The binder covered a surface formed by short helices, adjoining loops and neighbouring strands, where exposed nonpolar side chains lay among polar and charged ones. The target was an SCP2 domain-containing protein from Actinomycetes, and the binder a three-helix minibinder of 74 residues. All structures and binding effects described here were computed, not measured.

Target sequence: MNAPAAQPVTYPAAVDRLRSILTSSTLGEVGAVYAFHFTDGGEATLDGSSAAGLGYVDDDPAAHGLTPDFEVRLSREDFAKLVFGELHPMAGMATGRMKLTGSFKQAIKLDRLLKG

Starting binder: SRKLKRKLIRMLKRAIDFFENQLKNSDPEERRFIYKLIDIIREFLEEVENGDYSKRELIDKHYAFAERLKEAFA

In silico complex, binder last:
Amino acid sequence: MNAPAAQPVTYPAAVDRLRSILTSSTLGEVGAVYAFHFTDGGEATLDGSSAAGLGYVDDDPAAHGLTPDFEVRLSREDFAKLVFGELHPMAGMATGRMKLTGSFKQAIKLDRLLKG
Amino acid sequence: SRKLKRKLIRMLKRAIDFFENQLKNSDPEERRFIYKLIDIIREFLEEVENGDYSKRELIDKHYAFAERLKEAFA
């Protein structure tokens, strides 16, 4: 859903979108724990390890006893682009916008989840 | 723009290393796609290594490279 040029892709909007995607029925399909480390400050976790996972939380996986399967270091602006499908995880890595730790399979799973 | 050139080369080599490390855990279809990505990155790396470009020219070329990658994921 692309709004007119007046609606920016923002971090708060990205969080709202993630919460709309991550329902009890879809969370188990994630099958992984993702850590996000923001270059402009802060950390977040997407815990989709099971249907009973924590979902999106605003702190490091270690605070919840979780070990991430995939880690992403990026700005909050690029996180928003990632969530809205304007930035592919592998393209972000190849262009130097993102630093990824983890497997290609996890990056593909994340991309598919965000596309719905 | 020797500083920017070196930074860009380092970034592109790091990206190639990342994708090459993914091959051992990939199925044949994933490997084919990864090789395609590596080819695109390697082509740009060679262009940067073999050219003598201004800072503005390198920035423009990096943007064009990003557009090529978007097409590969379309």

Each design edited the parent sequence, meaning the best binder up to that point. Edited positions always belong to the binder.

The first design carried p.Glu30Lys in helix 2. Glu30 had no definable contacts, because the starting binder could not be placed reliably on the target. The predictions indicated that this charge reversal may render the binder less potent. Its placement stayed uncertain, and the edit was dropped.

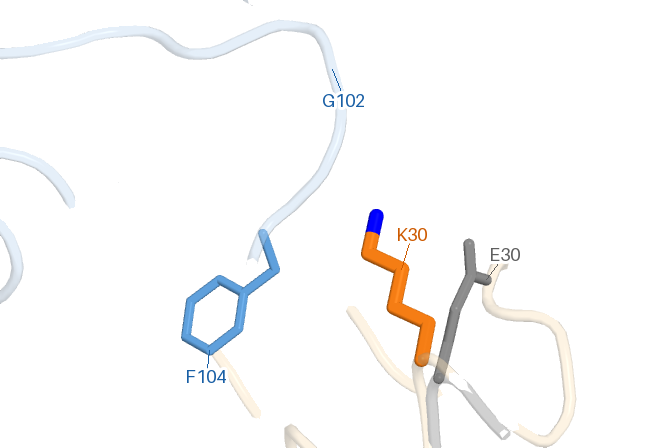
The site of p.Glu30Lys near target Gly102 and Phe104, with the old binder laid onto the new pose (old side chain gray, new one orange, target residues blue). The close-ups each come from a single predicted structure, whose polar contacts are dashed; the description keeps to bonds found in a majority of the models.

Next came p.Gln22Met + p.Ile34Phe, in helices 1 and 2, again at residues without known partners. Scoring suggested poorer binding. The extra hydrophobic surface produced no settled pose, and the pair was discarded.

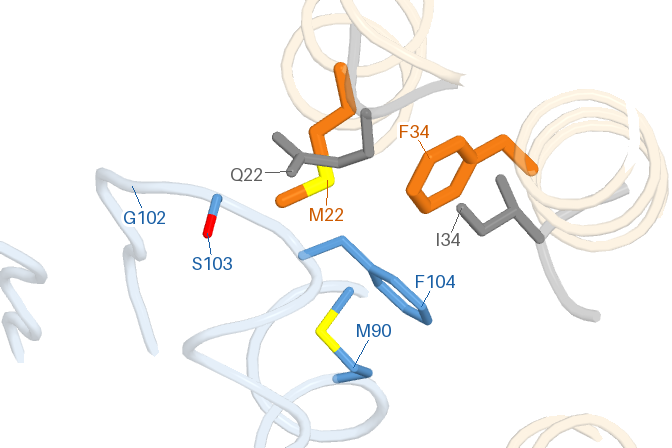
The p.Gln22Met + p.Ile34Phe sites with target Met90, Gly102, Ser103 and Phe104.

The edit p.Asn25Phe replaced a loop residue that likewise had no assigned contact. With it in the binder, predicted affinity held. No dependable pose emerged, so the parent sequence stayed.

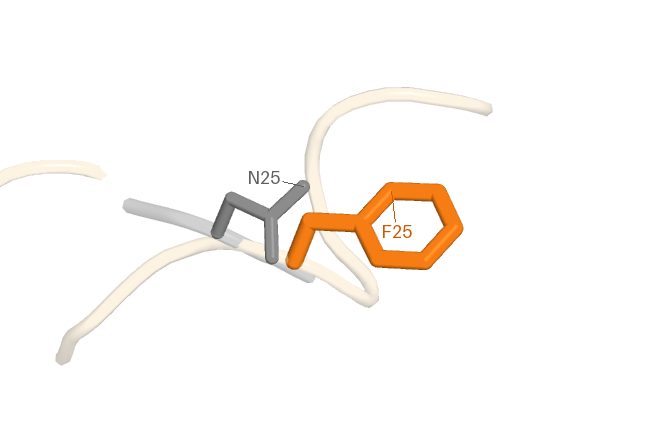
The p.Asn25Phe site, with no target residue near enough to draw.

In helix 3, p.Phe65Trp + p.Leu69Tyr enlarged two residues whose contacts were undetermined. Following these edits, the binder was expected to bind less tightly. It still lacked a credible placement that might explain why, and neither edit was kept.

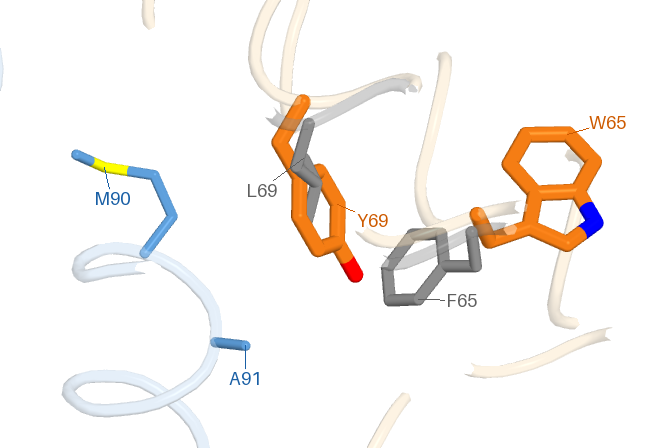
The p.Phe65Trp + p.Leu69Tyr sites near target Met90 and Ala91, with the old binder laid onto the new pose.

The pair p.Met11Asn + p.Phe18Trp altered helix 1, where neither old residue had an established partner. The calculations showed that it may make the binder more potent, and this became the parent sequence. A well-defined pose appeared, with Asn11 against target Gly96. Trp18 lay against target Met90, Met93, Leu100, Ser103 and Phe104 and hydrogen-bonded to the backbone of Leu100. Tryptophan offers a broad nonpolar face and an NH donor that phenylalanine lacks, so it plausibly anchored the binder, although neither edit was tested alone.

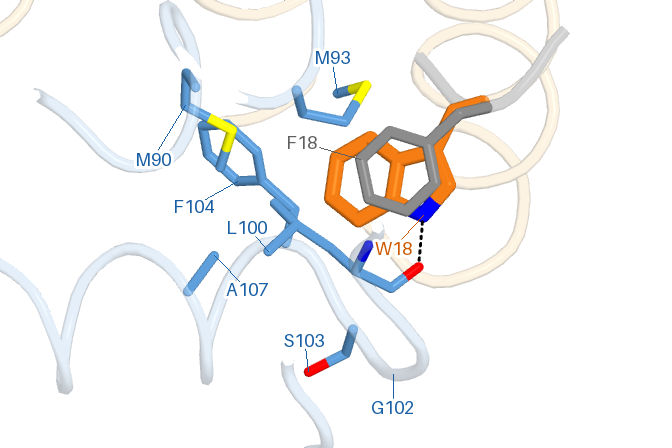
The p.Phe18Trp site with target Met90, Met93, Leu100, Gly102, Ser103, Phe104 and Ala107.

The edit p.Phe73Trp changed a helix 3 residue that touched target His88, Met90 and Ile108. Scoring pointed to essentially unchanged binding, and it was not retained. Trp73 additionally reached target Phe104 and Asp111 and hydrogen-bonded to His88 and Asp111. Binder Lys70, however, lost its hydrogen bond to the backbone of target Gly85, which perhaps offset those gains.

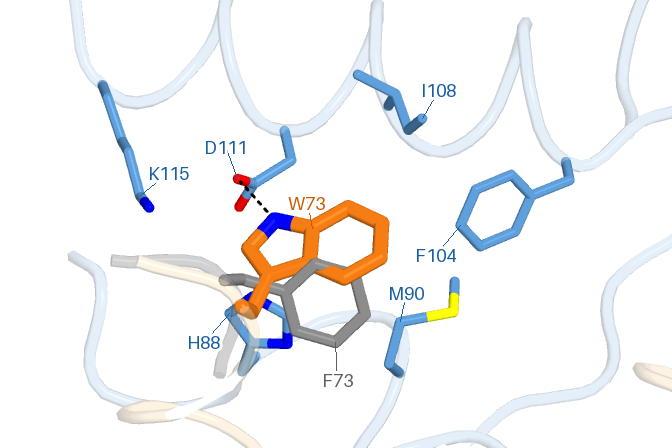
The p.Phe73Trp site with target His88, Met90, Phe104, Ile108, Asp111 and Lys115.

In p.Ala15Ile + p.Phe73Tyr, the same phenylalanine was replaced along with Ala15, which rested on target Ala94. When both were introduced, predicted affinity fell, and they were set aside. The pose became unreliable. Isoleucine may have crowded a close approach, or the tyrosine hydroxyl may have lacked a partner.

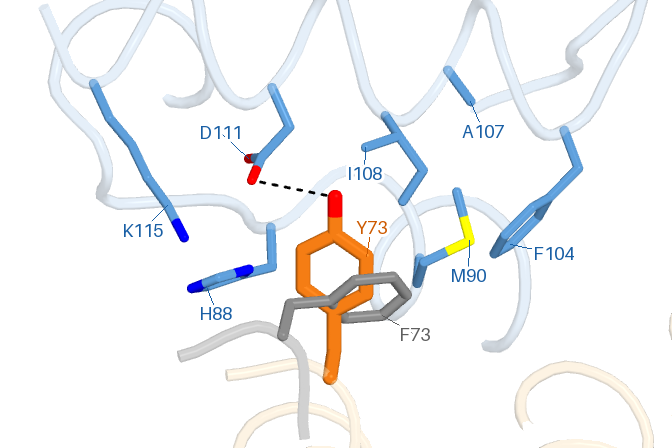
The p.Phe73Tyr site with target His88, Met90, Phe104, Ala107, Ile108, Asp111 and Lys115.

Before p.Ile34Val + p.His62Tyr, Ile34 contacted target Phe104 and His62 contacted target Thr95. The edited binder was expected to bind less tightly and was not taken forward. Both contacts survived, Tyr62 added a hydrogen bond to Thr95, and binder Ile41 reached target Ala94. The smaller valine or the loss of binder Lys70's hydrogen bond may have mattered, but the contacts gave no clear explanation.

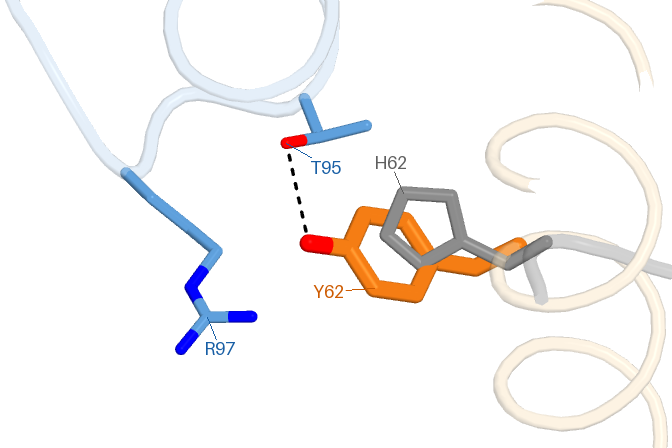
The p.His62Tyr site with target Thr95 and Arg97.

The design p.Phe33Ala + p.Phe73Trp removed a ring that lay on target Phe104 and enlarged the one beside target His88, Met90 and Ile108. By prediction it left the binder about equally potent, so the parent sequence stood. Ala33 still touched Phe104, and Trp73 again hydrogen-bonded to target Asp111. Binder Gln22 gained a hydrogen bond, while Phe65 and Lys70 each lost an interaction. Since p.Phe73Trp alone had also been neutral, the ring at position 33 appeared dispensable.

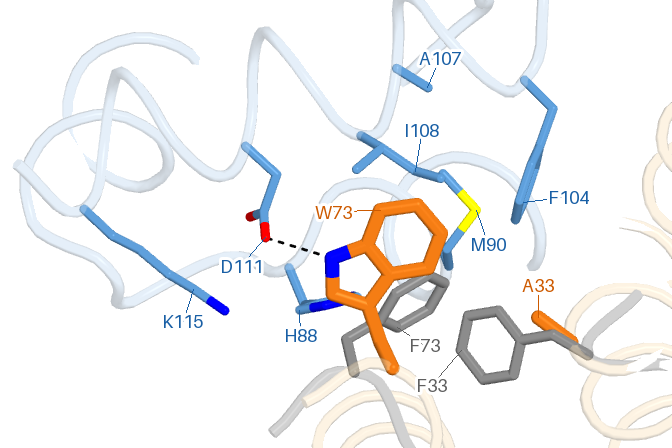
The p.Phe33Ala + p.Phe73Trp sites with target His88, Met90, Phe104, Ala107, Ile108, Asp111 and Lys115.

With p.Leu12Glu + p.Leu69Tyr, two leucines were exchanged: Leu12 grazed target Ala94, and Leu69 sat on target Ala91. Scoring suggested much poorer binding, and the pair was rejected. No trustworthy pose remained. A carboxylate and a bulky phenol were probably ill matched to these small nonpolar partners, though their effects could not be separated.

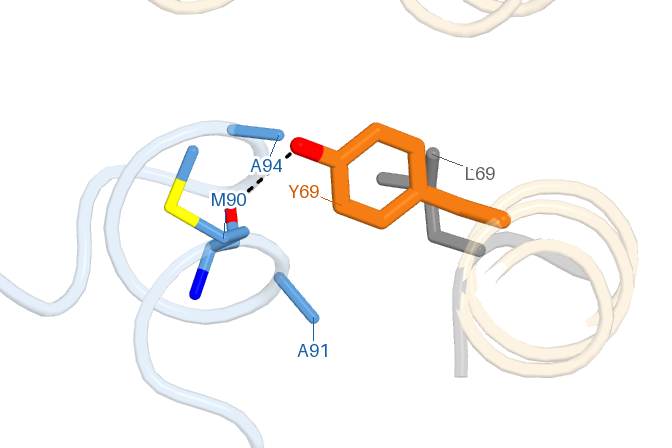
The p.Leu69Tyr site with target Met90, Ala91 and Ala94.

The edits p.Gln22Asn + p.Ala74Ser involved Gln22, which touched target Ser103 and Phe104 and hydrogen-bonded to the latter's backbone, and the terminal Ala74, which had no lasting contact. With these in place, computed affinity rose, and both entered the parent sequence. Asn22 made the same contacts as glutamine, and Ser74 made no steady ones. A shorter amide might sacrifice less flexibility on binding, but the contacts themselves did not account for the gain.

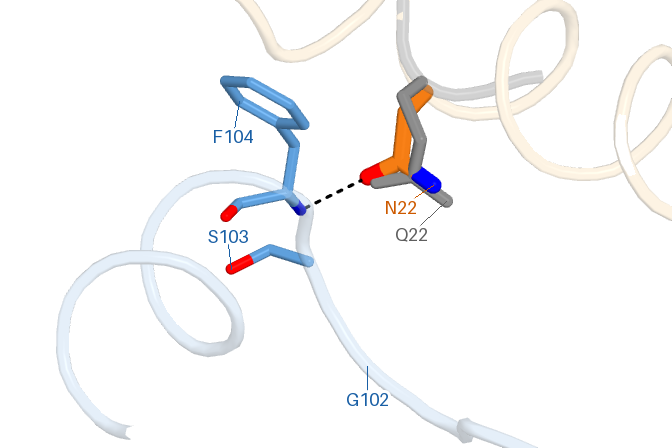
The p.Gln22Asn site with target Gly102, Ser103 and Phe104.

The single edit p.Ala66Ile enlarged a helix 3 residue that only brushed target Ala91. Following it, the binder was predicted to bind less tightly, and alanine stayed. Ile66 met target Thr95, while binder Leu37, Phe65 and Lys70 lost contact with target Phe104, Thr95 and His88, respectively. Among these neighbours, the added bulk apparently shifted the helices.

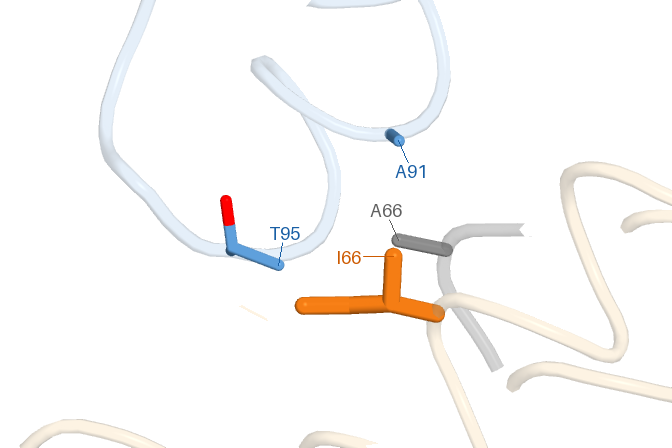
The p.Ala66Ile site with target Ala91 and Thr95.

For p.Lys70Met, the outgoing lysine lay on target His88 and hydrogen-bonded to the backbone of target Gly85. Modelling indicated that the edit may render the binder more potent, and it was adopted. Met70 nestled against target Leu87, His88 and Ala91. Binder Phe73 gained target Ala91 but lost Ile108, and binder Leu37 left target Phe104. A flexible, uncharged chain probably suited this patch better than an amine that is costly to strip of water.

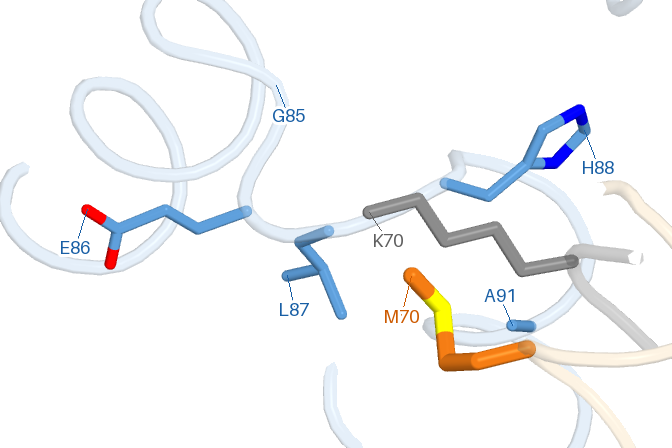
The p.Lys70Met site with target Gly85, Glu86, Leu87, His88 and Ala91.

In p.Leu37Lys + p.Phe73Gln, Leu37 had been at the fringe of target Phe104, and Phe73 had covered target His88, Met90 and Ala91. Scoring suggested far poorer binding, so the parent sequence was unchanged. The binder no longer docked convincingly, probably because polar side chains now faced largely nonpolar surface.

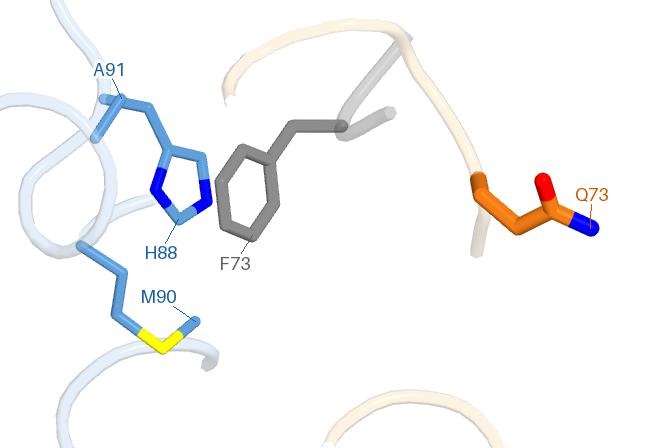
The p.Phe73Gln site with target His88, Met90 and Ala91, the variant laid onto the earlier design's pose.

The pair p.Ala15Lys + p.Phe65Ala replaced two residues touching target Ala94, with Phe65 also touching target Thr95. When these went into the binder, predicted affinity fell sharply, and they were abandoned. The pose was again indeterminate. Lysine may have forced a charge into a snug site, while alanine removed packing beside it.

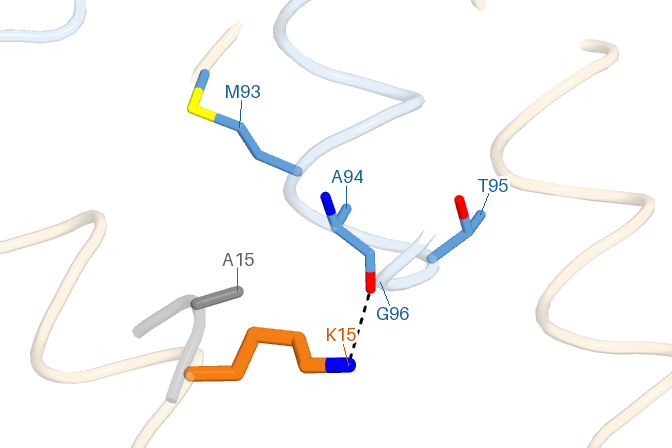
The p.Ala15Lys site with target Met93, Ala94, Thr95 and Gly96.

Four edits came together in p.Ala15Val + p.His62Leu + p.Phe65Leu + p.Phe73Trp. On the target, Ala15 had touched Ala94, His62 had touched Thr95 and hydrogen-bonded to its backbone, Phe65 had touched both, and Phe73 had touched His88, Met90 and Ala91. The binder was then expected to bind more tightly and became the parent sequence. Val15 met target Met93, Leu62 kept Thr95, and Leu65 had no persistent contact. Trp73 spanned target His88, Met90, Phe104 and Ile108 and hydrogen-bonded to Asp111. Binder Asn11 gained hydrogen bonds to the backbone of target Met93 and Ala94, although binder Trp18 and Phe19 lost some packing. The gain may have reflected a reseating of the whole interface, since Trp73 alone had earlier been neutral.

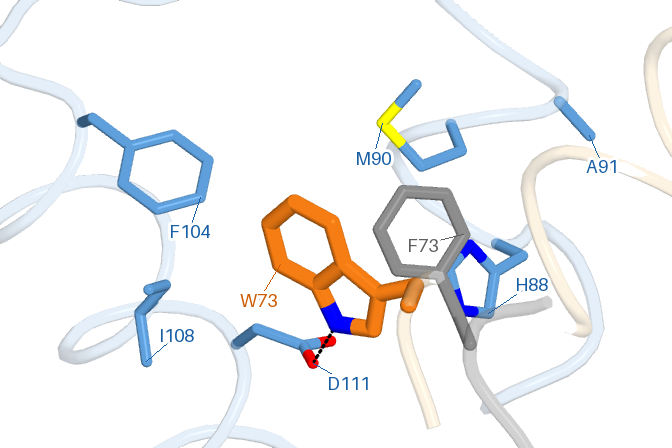
The p.Phe73Trp site with target His88, Met90, Ala91, Phe104, Ile108 and Asp111.

The design p.Leu12Ala + p.Phe33Leu trimmed Leu12, now resting on target Ala94, and Phe33, on target Phe104. The predictions showed that this may make the binder more potent, and both edits were kept. Ala12 had no stable contact, while Leu33 retained Phe104. Binder Asp27 formed a salt bridge with target Lys105, Leu37 reached target Met90, and Trp18 gained a hydrogen bond to the backbone of target Leu100. Smaller side chains possibly let the binder settle closer.

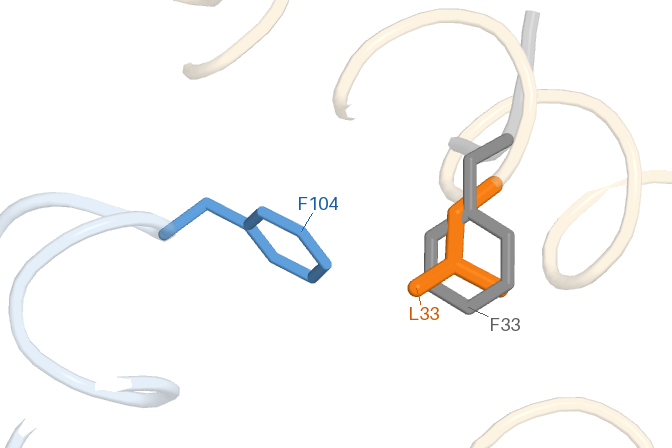
The p.Phe33Leu site with target Phe104.

In p.Asp39Ser + p.Ala66Ile, Asp39 had no regular target partner, whereas Ala66 now sat on target Ala91. Scoring suggested better binding, and the pair was carried forward. Ser39 stayed clear of the target, and Ile66 kept Ala91. Binder Leu62 moved from target Thr95 to Ala94, which binder Leu65 no longer touched. Isoleucine had been unfavorable earlier, so the intervening edits, including those at positions 62 and 65, may have made room for it, although a contribution from Ser39 could not be excluded.

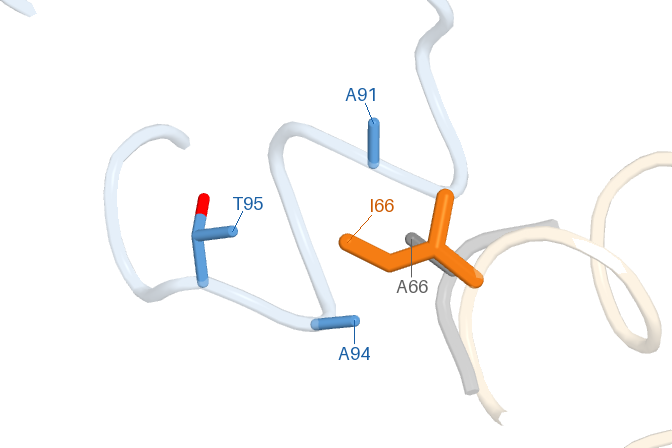
The p.Ala66Ile site with target Ala91, Ala94 and Thr95.

That design was the best overall, with a confidently modelled interface and far better predicted binding than the start.

Its sequence: SRKLKRKLIRNAKRVIDWFENNLKNSDPEERRLIYKLISIIREFLEEVENGDYSKRELIDKLYALIERLMEAWS

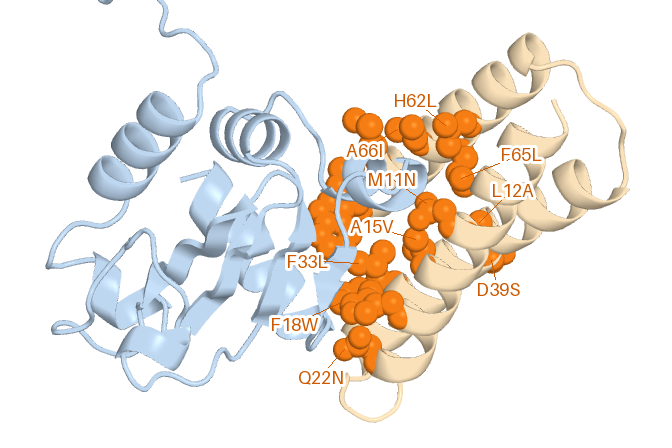
The final complex, with the target pale blue, the binder pale orange and side chains that differ from the start as orange spheres.

The predictions favored a nonpolar cover over target Met90, Met93 and Phe104, flanked by binder tryptophans that both packed and hydrogen-bonded: Trp18 to the backbone of target Leu100 and Gly102, and Trp73 to target Asp111. Binder Phe19, Leu33, Ile34, Leu37 and Leu69 filled the space around target Met90 and Phe104. Modest, uncharged side chains at binder positions 15, 62, 66 and 70 suited target Met93, Ala94, Ala91 and His88, respectively. At the rim, the models favored short amides at binder positions 11 and 22 for exposed target backbone, and acidic Asp27 and Glu30 for target Lys105.

They disfavored lysine at binder position 30 and designs carrying charge at 12, 15 or 37, glutamine at 73 or tyrosine at 69, although all but the first were seen only in paired edits. Extra bulk or hydrogen bonds did not guarantee a predicted gain, and the value of a side chain appeared to depend on its neighbours.